# Reading a Nanobody Interface, One Mutation at a Time

The binder, a nanobody, covers a mixed surface on its target. Part of it is a greasy hollow formed by helices and strands, part is a loop rich in leucine, proline and valine, and around these sit several acidic side chains. The target is a RimJ/RimL family protein N-acetyltransferase from Bacteroidota, and the sequence shown may be only one domain of it.

Everything here, structures and outcomes alike, is a structure prediction model's opinion of the interface; nothing was measured at the bench.

Target sequence: MKLIPISNSLEENSSFLEAQDCPPIIDAMMDYYQKIGYNFPWVGYFAVDENKNPVGTGGFKGVPNNGKIEIAYHTFGMHEGKGIGTAICNELVSIAQNSDPSVLITARTLPVESSSCSILRKNGFTNLGVVIDPEDGEVFEWVIEKPIQP

Starting nanobody: QVQLVESGGGLVQPGGSLRLSCAASGSTFGIKSSGWYRQAPGKQRELVAHITKDGNLVYADSVKGRFTISRDNAKNTVYLQMNSLKPEDTAVYYCNENDFDIAFSKKFWGDALTSWGQGTQVTVSS

The two are predicted to dock like this:
């Protein structure tokens, strides 16, 4: 499983246009880049399998700010239950640590136990409890407390 | 291309009940995370209730004990049972459906992984 940057250029994203899940994500990420710029490696990614089939997406919500960077990720529905979410999360943490070792890596989930909570624990995140998200209301705040093991 | 259609709204007296339905049609994969949101005039849209892919339930504090979210995966339909309705519950109610394993941020992915219905009006007035 490998992360491929979602480009600021539609032409460079063309290999993903035939996959049902990818075109809306490309549109959203290119629109996002128009607002905040394209700041590699703090961008969106597709996750691809060994046959280069898209299996998920993930990325960074903006650039590091106030010493923190928040990640998000998603496994496409037909690929769920195969450890892909755990792998995407691990790769995002690795990218962040290699790019800015001083940054705290965070994530947010709904404030209930879920598969997302289990994925974050497997990747060394600690639940800091409930905080208020401006868009989503009450959420669990998670922070990573250990280095990623390849 | 998933389309969501809400139904079951209307005018009801305080203390009454309504059952909202959100029917999904079009291409879908697996079980989705789903929620009900509401927007009163001059207010921002707020979460009312959510059901995760795993079946876990989240409620806004203002509706706990009065509202119940449920899902019928065979019918691709999500319900909101609203009991003990108050004038403060007056709003347009929207359902959504998404595939996120993590809490959604509209500023990041926008609506790319989220489908929204058109909304149904609920009015609680004597």
């Amino acid at each position: 499983m490998k992360l491929i940057p979602i480009s600021n250029s539609l032409e460079e994203n063309s290999s993903f246009l035939e996959a049902q899940d990818c075109p809306p994500i490309i549109d959203a990420m290119m629109d996002y880049y128009q607002k905040i710029g394209y700041n590699f490696p703090w961008v969106g990614y597709f996750a691809v399998d060994e046959n280069k089939n898209p299996v998920g997406t993930g990325g960074f919500k903006g650039v590091p700010n106030n010493g923190k960077i928040e990640i998000a990720y998603h496994t496409f529905g037909m690929h769920e239950g195969k450890g892909i979410g755990t792998a995407i999360c691990n790769e995002l943490v690795s990218i962040a640590q290699n790019s800015d070792p001083s940054v705290l890596i965070t994530a947010r989930t709904l404030p209930v136990e879920s598969s997302s909570c289990s994925i974050l624990r497997k990747n060394g995140f600690t639940n800091l409890g409930v905080v208020i998200d401006p868009e989503d209301g009450e959420v669990f705040e998670w922070v990573i407390e250990k280095p990623i093991q390849p | 291309q998933v389309q969501l259609v809400e139904s079951g709204g209307g005018l009801v007296q305080p203390g009454g009940s309504l059952r909202l339905s959100c029917a999904a049609s079009g291409s879908t994969f697996g079980i989705k995370s789903s929620g009900w949101y509401r927007q009163a005039p001059g207010k921002q849209r707020e979460l009312v209730a959510h059901i995760t892919k795993d079946g876990n339930l989240v409620y806004a504090d203002s509706v706990k004990g009065r509202f119940t979210i449920s899902r019928d995966n065979a019918k691709n339909t999500v319900y909101l049972q609203m009991n003990s309705l108050k004038p403060e519950d007056t709003a347009v109610y929207y359902c959504n459906e998404n595939d996120f394993d993590i809490a959604f941020s509209k500023k990041f992915w926008g609506d790319a992984l989220t489908s929204w219905g058109q909304g149904t009006q609920v009015t609680v007035s004597s």

Residues are numbered sequentially along each chain, not by an antibody scheme. The nanobody's third loop, CDR3, does most of the covering. Its Phe108 sits in the hollow among the target's Met29, Tyr32, Phe60 and Ala72, and its neighbor Trp109 lies on the target's Thr57, Tyr73 and His74. CDR2 meets the target's loop at Leu110, Pro111 and Val112. The target's acids include Glu80 on one side and Glu135, Asp136 and Glu138 on another. Each variant below is compared with the incumbent, the best design so far.

## 1. Serine 105 to asparagine, alanine 112 to glutamate

What if two CDR3 positions take larger polar side chains? In the starting design, Ser105 hydrogen-bonds to the target's Glu135, while Ala112 nestles against the target's Pro24 and Ile25.

Predicted affinity falls, and the incumbent stays. The model settles on no reliable pose, so new contacts can't be read. A charged glutamate probably suits the greasy Pro24 and Ile25 poorly, but the two mutations aren't separated.

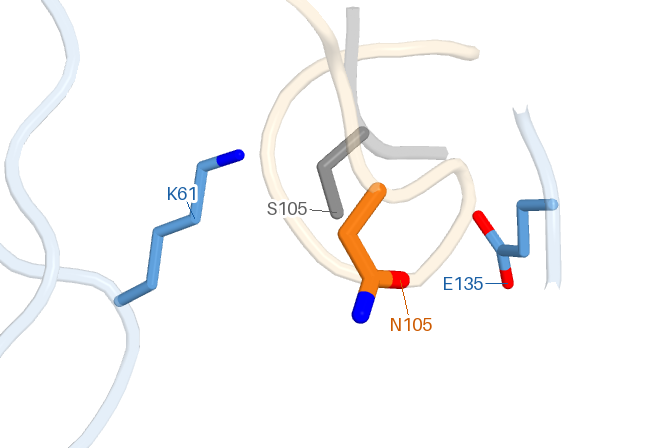
Serine 105 to asparagine, with the old side chain in gray, the new one in orange and the target's Lys61 and Glu135 in blue. Throughout, dashed lines are the polar contacts of just the one model drawn; the description keeps to bonds found in a majority of the models.

## 2. Serine 27 to arginine, phenylalanine 29 to asparagine

Does CDR1 matter if it isn't touching anything? In the incumbent, neither Ser27 nor Phe29 has a steady contact with the target.

Predicted binding is unchanged, and the mutations are not kept. Arg27 and Asn29 find no steady partner either, which plausibly explains the level result.

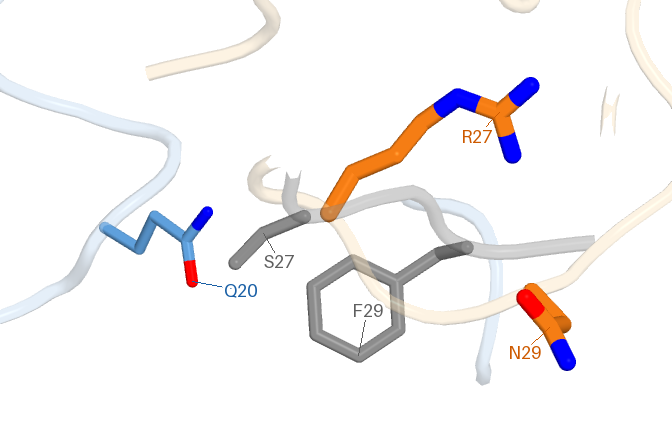
Serine 27 to arginine and phenylalanine 29 to asparagine, with the target's Gln20.

## 3. Phenylalanine 108 to histidine

Can another ring fill the hollow? Phe108 packs against the target's Met29, Tyr32, Gly59, Phe60, Lys61 and Ala72.

The mutation is expected to hurt, and the incumbent stands. No dependable pose emerges. Histidine's ring is smaller and more polar than phenylalanine's, so it likely fills this largely greasy site less well.

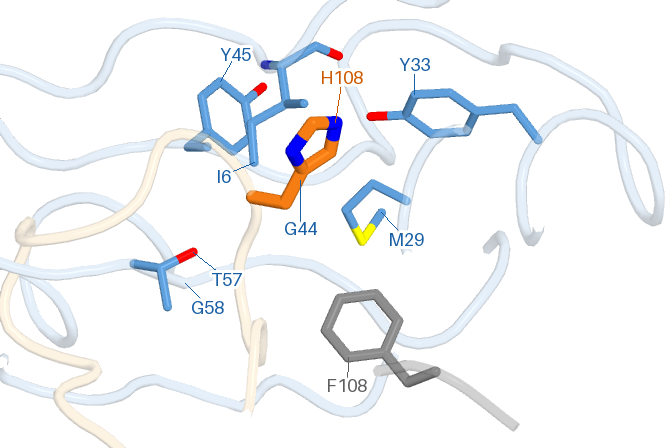
Phenylalanine 108 to histidine, the variant laid onto the earlier design's pose, with target residues including Met29, Gly44, Thr57 and Gly58.

## 4. Aspartate 99 to glutamate, phenylalanine 104 to lysine

What does a longer acid do at position 99, alongside a new positive charge at 104? Asp99 packs on the target's His74 and makes a backbone hydrogen bond to it, but lies near the target's Glu80, which is also negative. Phe104 only grazes the target's Asp136.

Predicted affinity decreases, and neither mutation is carried forward. The pose is too uncertain to list contacts. Glutamate keeps the negative charge that may repel Glu80, though the variant can't show which mutation does the harm.

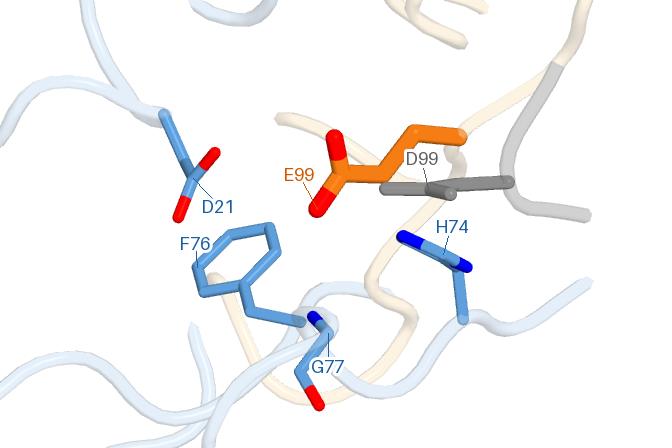
Aspartate 99 to glutamate, the variant laid onto the earlier design's pose, with the target's Asp21, His74, Phe76 and Gly77.

## 5. Phenylalanine 100 to glutamine, phenylalanine 104 to glycine

Do two exposed aromatics earn their place? Phe100 brushes the target's His74, and Phe104 again has only a slight touch on Asp136.

Predicted binding is improved, and both mutations join the incumbent. Gln100 still merely brushes His74, but the backbone of Gly104 now hydrogen-bonds to the target's Lys61 and Asp136. Nearby, Ala103 gains a backbone bond to Lys61 and packing on Val139. Glycine's lack of a side chain may let the loop sit closer, though the pair was tested together.

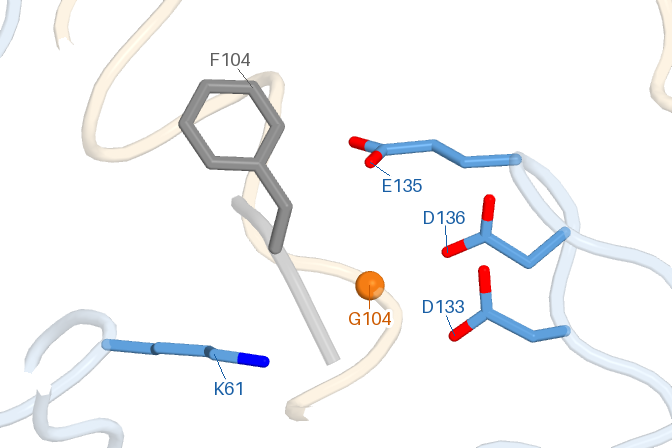
Phenylalanine 104 to glycine, the old binder laid onto the new pose, with the target's Lys61, Asp133, Glu135 and Asp136.

## 6. Glycine 104 to histidine

Would a side chain at 104 add anything to those backbone bonds? Gly104 holds the target's Lys61 and Asp136 through its backbone alone.

Predicted affinity falls, so glycine stays. His104 keeps the backbone bond to Asp136 but loses the one to Lys61, and Ser105 swaps its own bonds around. The bulkier side chain probably disturbs a tight fit.

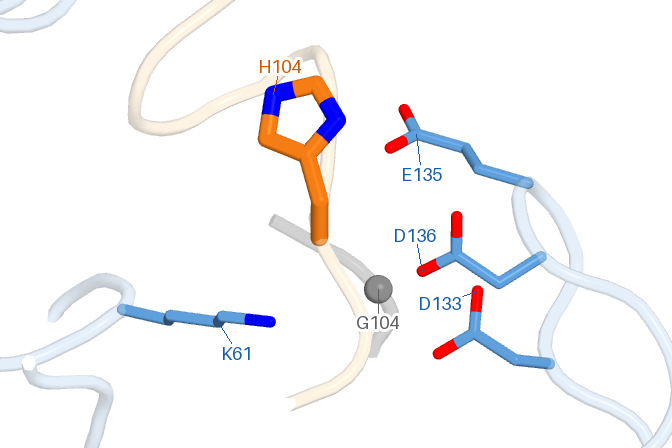
Glycine 104 to histidine, with the target's Lys61, Asp133, Glu135 and Asp136.

## 7. Aspartate 101 to glutamate

Is one extra carbon useful here? Asp101 shares a backbone-to-backbone hydrogen bond with the target's Leu110 and packs on its Ser114.

Predicted binding is unchanged, and aspartate remains. Glu101 keeps those contacts and adds hydrogen bonds to the target's Ser115 and Ser116, while the nanobody's Ser105 loses one to Lys61. That loss may offset the gains.

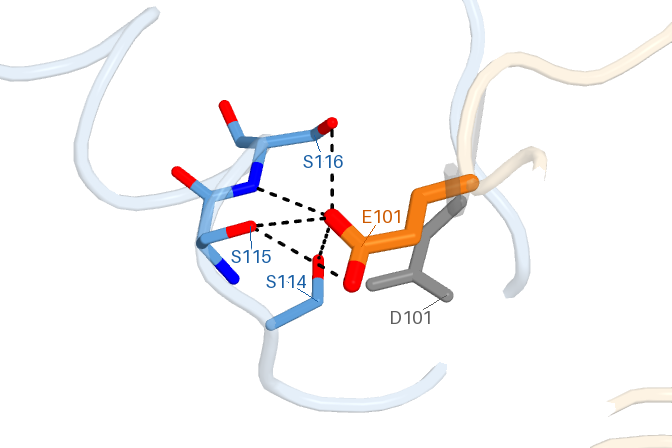
Aspartate 101 to glutamate, with the target's Ser114, Ser115 and Ser116.

## 8. Aspartate 99 to glutamine, phenylalanine 108 to tyrosine

What if position 99 loses its charge while the ring in the hollow gains a hydroxyl? Asp99 packs on the target's His74 near like-charged Glu80; Phe108 fills the hollow as before.

The prediction holds level, and neither mutation is kept. Gln99 hydrogen-bonds to His74, and Tyr108 retains all of phenylalanine's packing while bonding to the backbone of the target's Phe60. The contacts look richer, and don't explain why the outcome doesn't move.

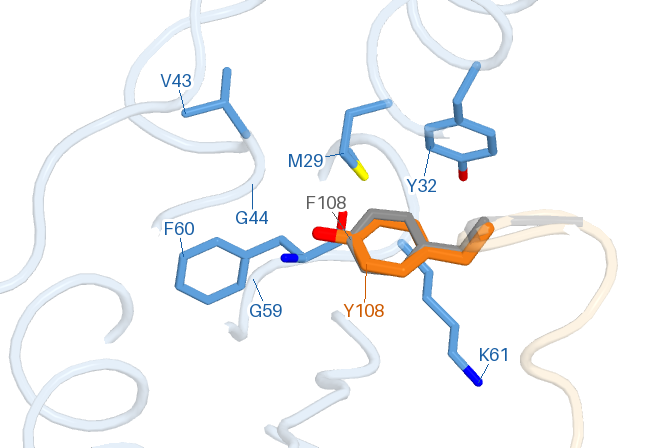
Phenylalanine 108 to tyrosine, with target residues including Met29, Tyr32, Phe60 and Lys61.

## 9. Threonine 52 to isoleucine, lysine 106 to arginine

Can CDR2 offer more grease while CDR3 offers a different positive charge? Thr52 scarcely reaches the target's Val112. Lys106 makes a backbone hydrogen bond to Glu135, with no side-chain contact.

Predicted affinity increases, and both mutations are carried forward. Ile52 packs on the target's Val112 and Ser114. Arg106 keeps the backbone bond, adds a side-chain bond to Glu135's backbone, and forms a salt bridge with Asp136. Grease on grease and opposite charges both suit the site, but the credit is shared.

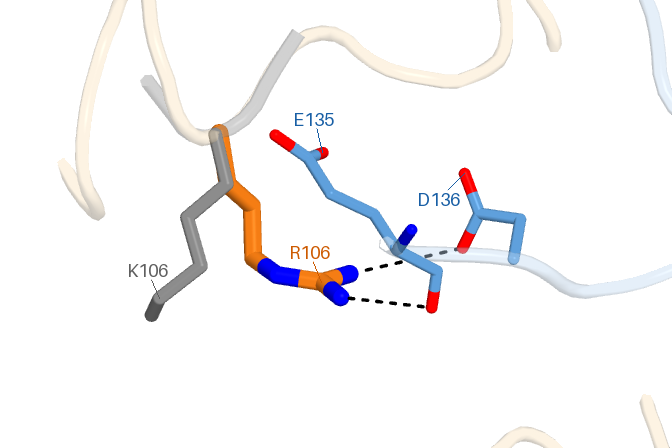
Lysine 106 to arginine, with the target's Glu135 and Asp136.

## 10. Aspartate 99 to lysine

What happens if the charge at 99 is reversed outright? Asp99 still bonds to and packs on the target's His74, with Glu80's matching negative charge close by.

Predicted affinity rises by a large margin, and Lys99 enters the incumbent. Oddly, it contacts less, merely grazing His74. The likely reason is charge: a positive side chain should suit the neighborhood of Glu80 better, even though no direct salt bridge between them appears.

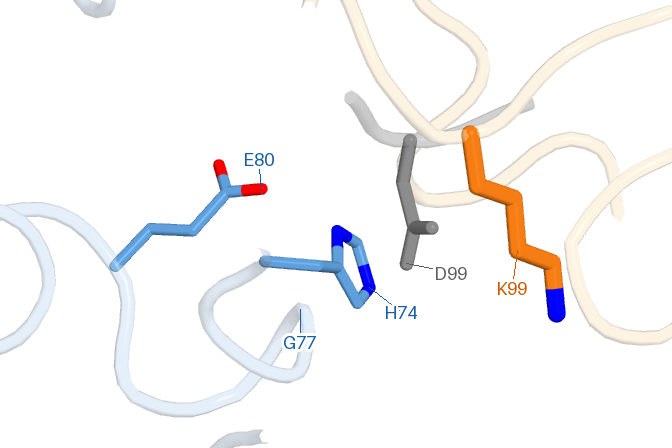
Aspartate 99 to lysine, with the target's His74, Gly77 and Glu80.

## 11. Arginine 106 to isoleucine

How much rests on arginine's side chain? Arg106 pairs with the target's Asp136 and both packs on and hydrogen-bonds to Glu135.

The mutation is expected to hurt, and arginine stays. Ile106 keeps only the backbone bond to Glu135, though the nanobody's Lys107 now packs there. A greasy side chain can't replace the salt bridge in this acidic corner, which probably accounts for the drop.

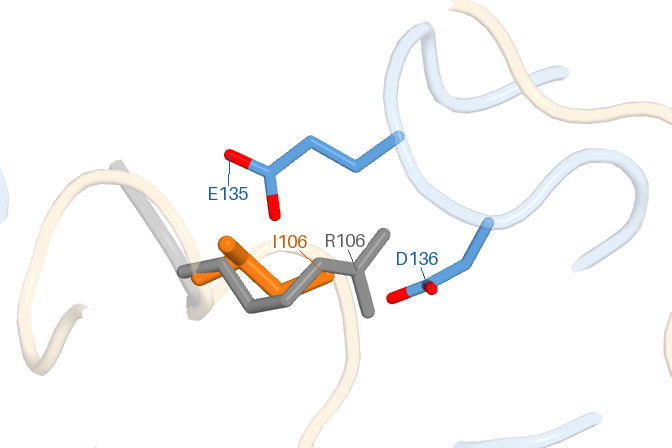
Arginine 106 to isoleucine, with the target's Glu135 and Asp136.

## 12. Phenylalanine 29 to aspartate, tryptophan 109 to phenylalanine

Could CDR1 take an acid, and the big CDR3 indole a smaller ring? Phe29, idle in the starting design, now packs on the target's Gly77 and Met78. Trp109 covers the target's Ile25, Thr57, Ala72, Tyr73 and His74.

Predicted binding is reduced, and the incumbent is untouched. Asp29 has no steady contact, and Phe109 gives up His74 while keeping the rest. Lost packing surface is the likely cause, shared between the two sites in unknown proportion.

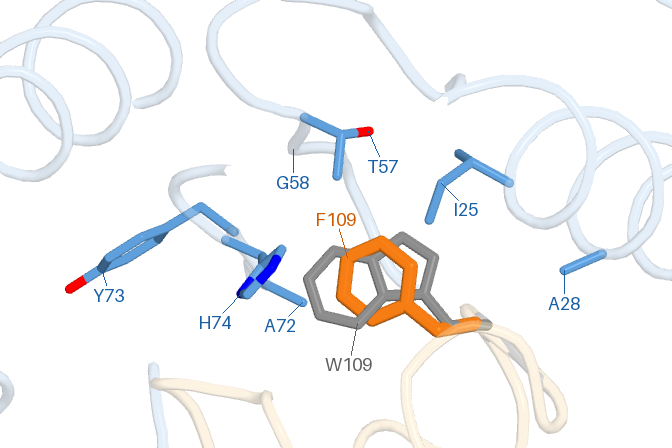
Tryptophan 109 to phenylalanine, with target residues including Ile25, Thr57, Tyr73 and His74.

## 13. Arginine 106 to lysine

Is any positive charge good enough at 106? Arg106 holds its salt bridge to the target's Asp136 and its contacts with Glu135.

Predicted affinity decreases, so arginine remains. Lys106 retains just the backbone bond to Glu135. Both side chains are positive, so the difference probably lies in arginine's larger, hydrogen-bond-rich head, which can engage both acids.

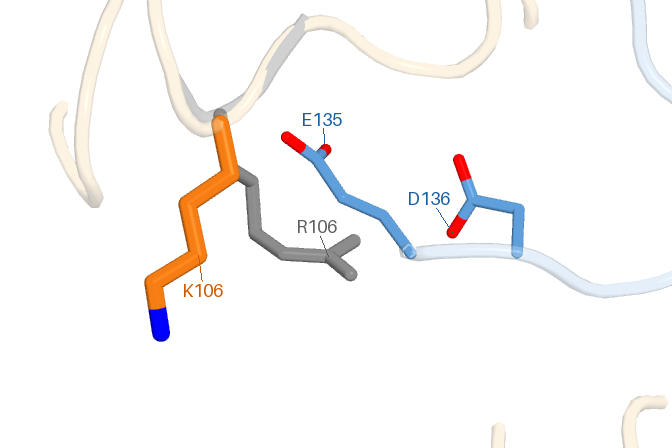
Arginine 106 to lysine, with the target's Glu135 and Asp136.

## 14. Glycine 104 to isoleucine

And a branched, greasy side chain at 104? Gly104's backbone bonds to the target's Lys61 and Asp136.

Predicted affinity falls steeply, and glycine is retained. Ile104 loses the bond to Lys61, as does neighboring Ala103. The nanobody's Tyr37 and Leu47 also let go of Asp136. Bulk at this spot seems to push the surrounding contacts apart.

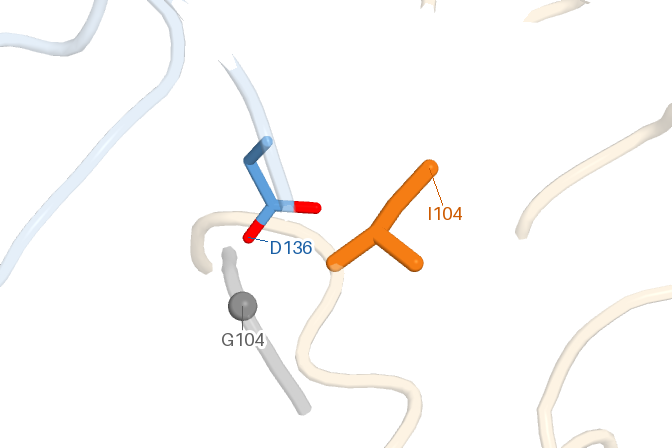
Glycine 104 to isoleucine, the old binder laid onto the new pose, with the target's Asp136.

## 15. Lysine 32 to aspartate, isoleucine 52 to glycine

What if CDR1 flips its charge while CDR2 gives up its grease? Lys32 forms a salt bridge with the target's Glu80, and Ile52 packs on the target's Leu110 and Val112.

The variant is expected to hurt badly, and the incumbent stands. Asp32 now faces Glu80 with a like charge, and Gly52 touches nothing steadily. Lys53 picks up a salt bridge to Glu80, evidently without making up the difference. Lost attraction and lost packing both fit, but can't be weighed separately.

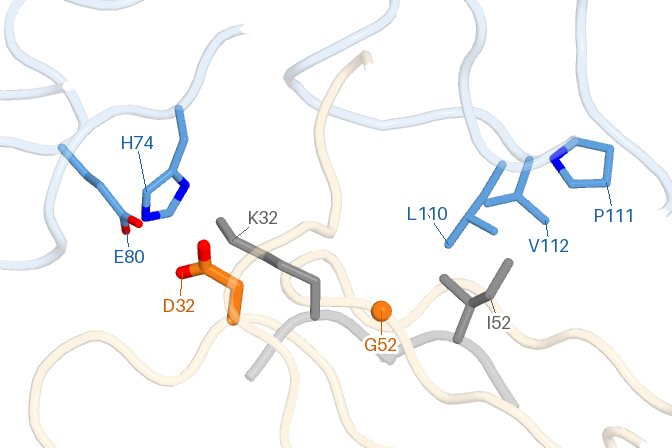
Lysine 32 to aspartate and isoleucine 52 to glycine, with target residues including His74, Glu80, Leu110 and Val112.

## 16. Leucine 113 to phenylalanine

Does more grease at the edge of CDR3 help? Leu113 packs on the target's Ile25 and His74.

Predicted affinity falls, and leucine stays. Phe113 keeps both partners and adds Thr57, while Gln100 gains packing on His74. The contacts don't explain the loss; the larger ring may simply fit less comfortably.

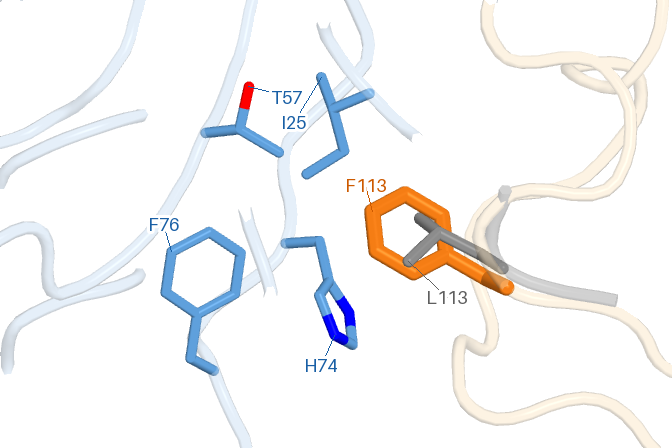
Leucine 113 to phenylalanine, with the target's Ile25, Thr57, His74 and Phe76.

## 17. Glycine 104 to phenylalanine

What if the starting design's own residue returns to 104? Gly104 still makes its two backbone bonds, to the target's Lys61 and Asp136.

Predicted binding is reduced, and glycine holds. Phe104 only skims Lys61, and Ala103 loses its bond to Lys61 and its packing on Asp136 and Val139. Once more, a bulky side chain seems to cost the loop its close approach.

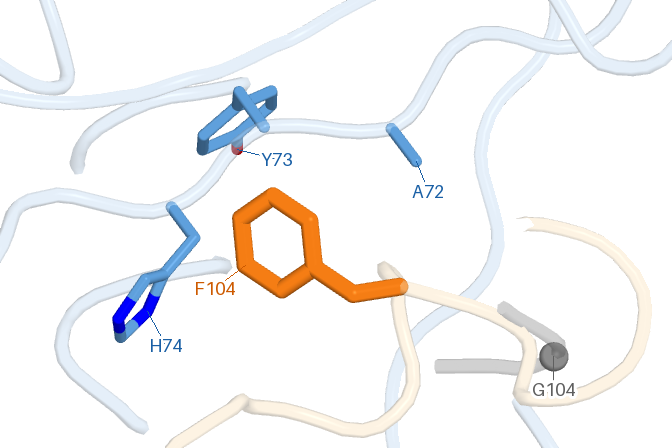
Glycine 104 to phenylalanine, the old binder laid onto the new pose, with the target's Ala72, Tyr73 and His74.

## 18. Phenylalanine 108 to tyrosine

Does the hydroxyl matter when tested alone? Phe108 packs against the same six target residues as at the start.

Predicted affinity shows no real change, and phenylalanine remains. Tyr108 keeps every packing contact and adds a hydrogen bond to the backbone of the target's Phe60. Any gain from that bond may be offset by the cost of burying a polar group.

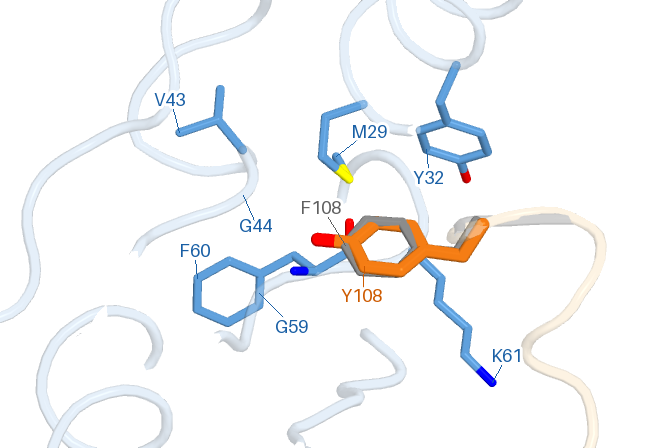
Phenylalanine 108 to tyrosine, with target residues including Met29, Tyr32, Phe60 and Lys61.

## The best design

The overall best is the incumbent left standing, carrying isoleucine 52, lysine 99, glutamine 100, glycine 104 and arginine 106. Its predicted affinity is far above the starting design's.

Final nanobody: QVQLVESGGGLVQPGGSLRLSCAASGSTFGIKSSGWYRQAPGKQRELVAHIIKDGNLVYADSVKGRFTISRDNAKNTVYLQMNSLKPEDTAVYYCNENKQDIAGSRKFWGDALTSWGQGTQVTVSS

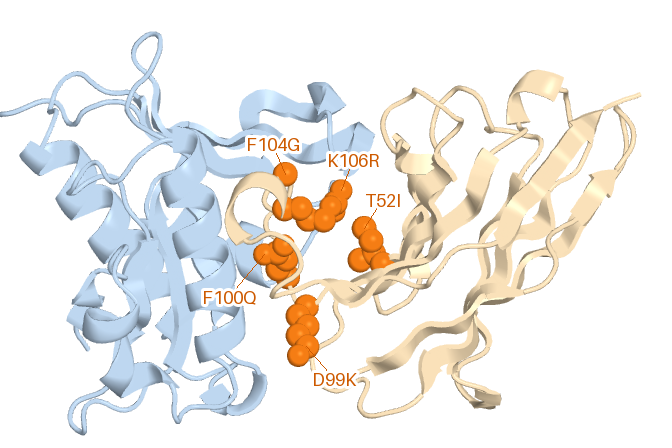
The whole final complex, with the target in pale blue, the binder in pale orange and the side chains that differ from the start as orange spheres.

## What this target wants from a binder

The predictions favor a large aromatic in the hollow at position 108: phenylalanine and tyrosine do equally well, histidine worse. Next to it, Trp109 spreads over the target's Thr57, Tyr73 and His74; a smaller ring was tried only alongside another mutation, so its cost is uncertain. Leu113 is preferred to phenylalanine for reasons the contacts don't reveal.

Near the target's Glu80, the predictions favor positive charge. Lysine at 99 brings a large predicted gain on its own, whereas neutral glutamine, tested with a second mutation, brings none. Lys32 pairs with Glu80 directly, and reversing its charge belongs to a variant that fares far worse. By Glu135 and Asp136, arginine at 106 is favored over both lysine and isoleucine.

Position 104 wants no side chain at all. Histidine, isoleucine and phenylalanine each lose glycine's backbone bond to Lys61, and each is predicted to bind less well. Against the target's Leu110 and Val112, a greasy residue such as Ile52 looks suitable, though it was never tested alone.

What to avoid, then, is bulk at 104, negative charge facing Glu80, and the loss of arginine's grip at 106. A longer contact list is no guarantee either: several variants gain contacts without any predicted benefit.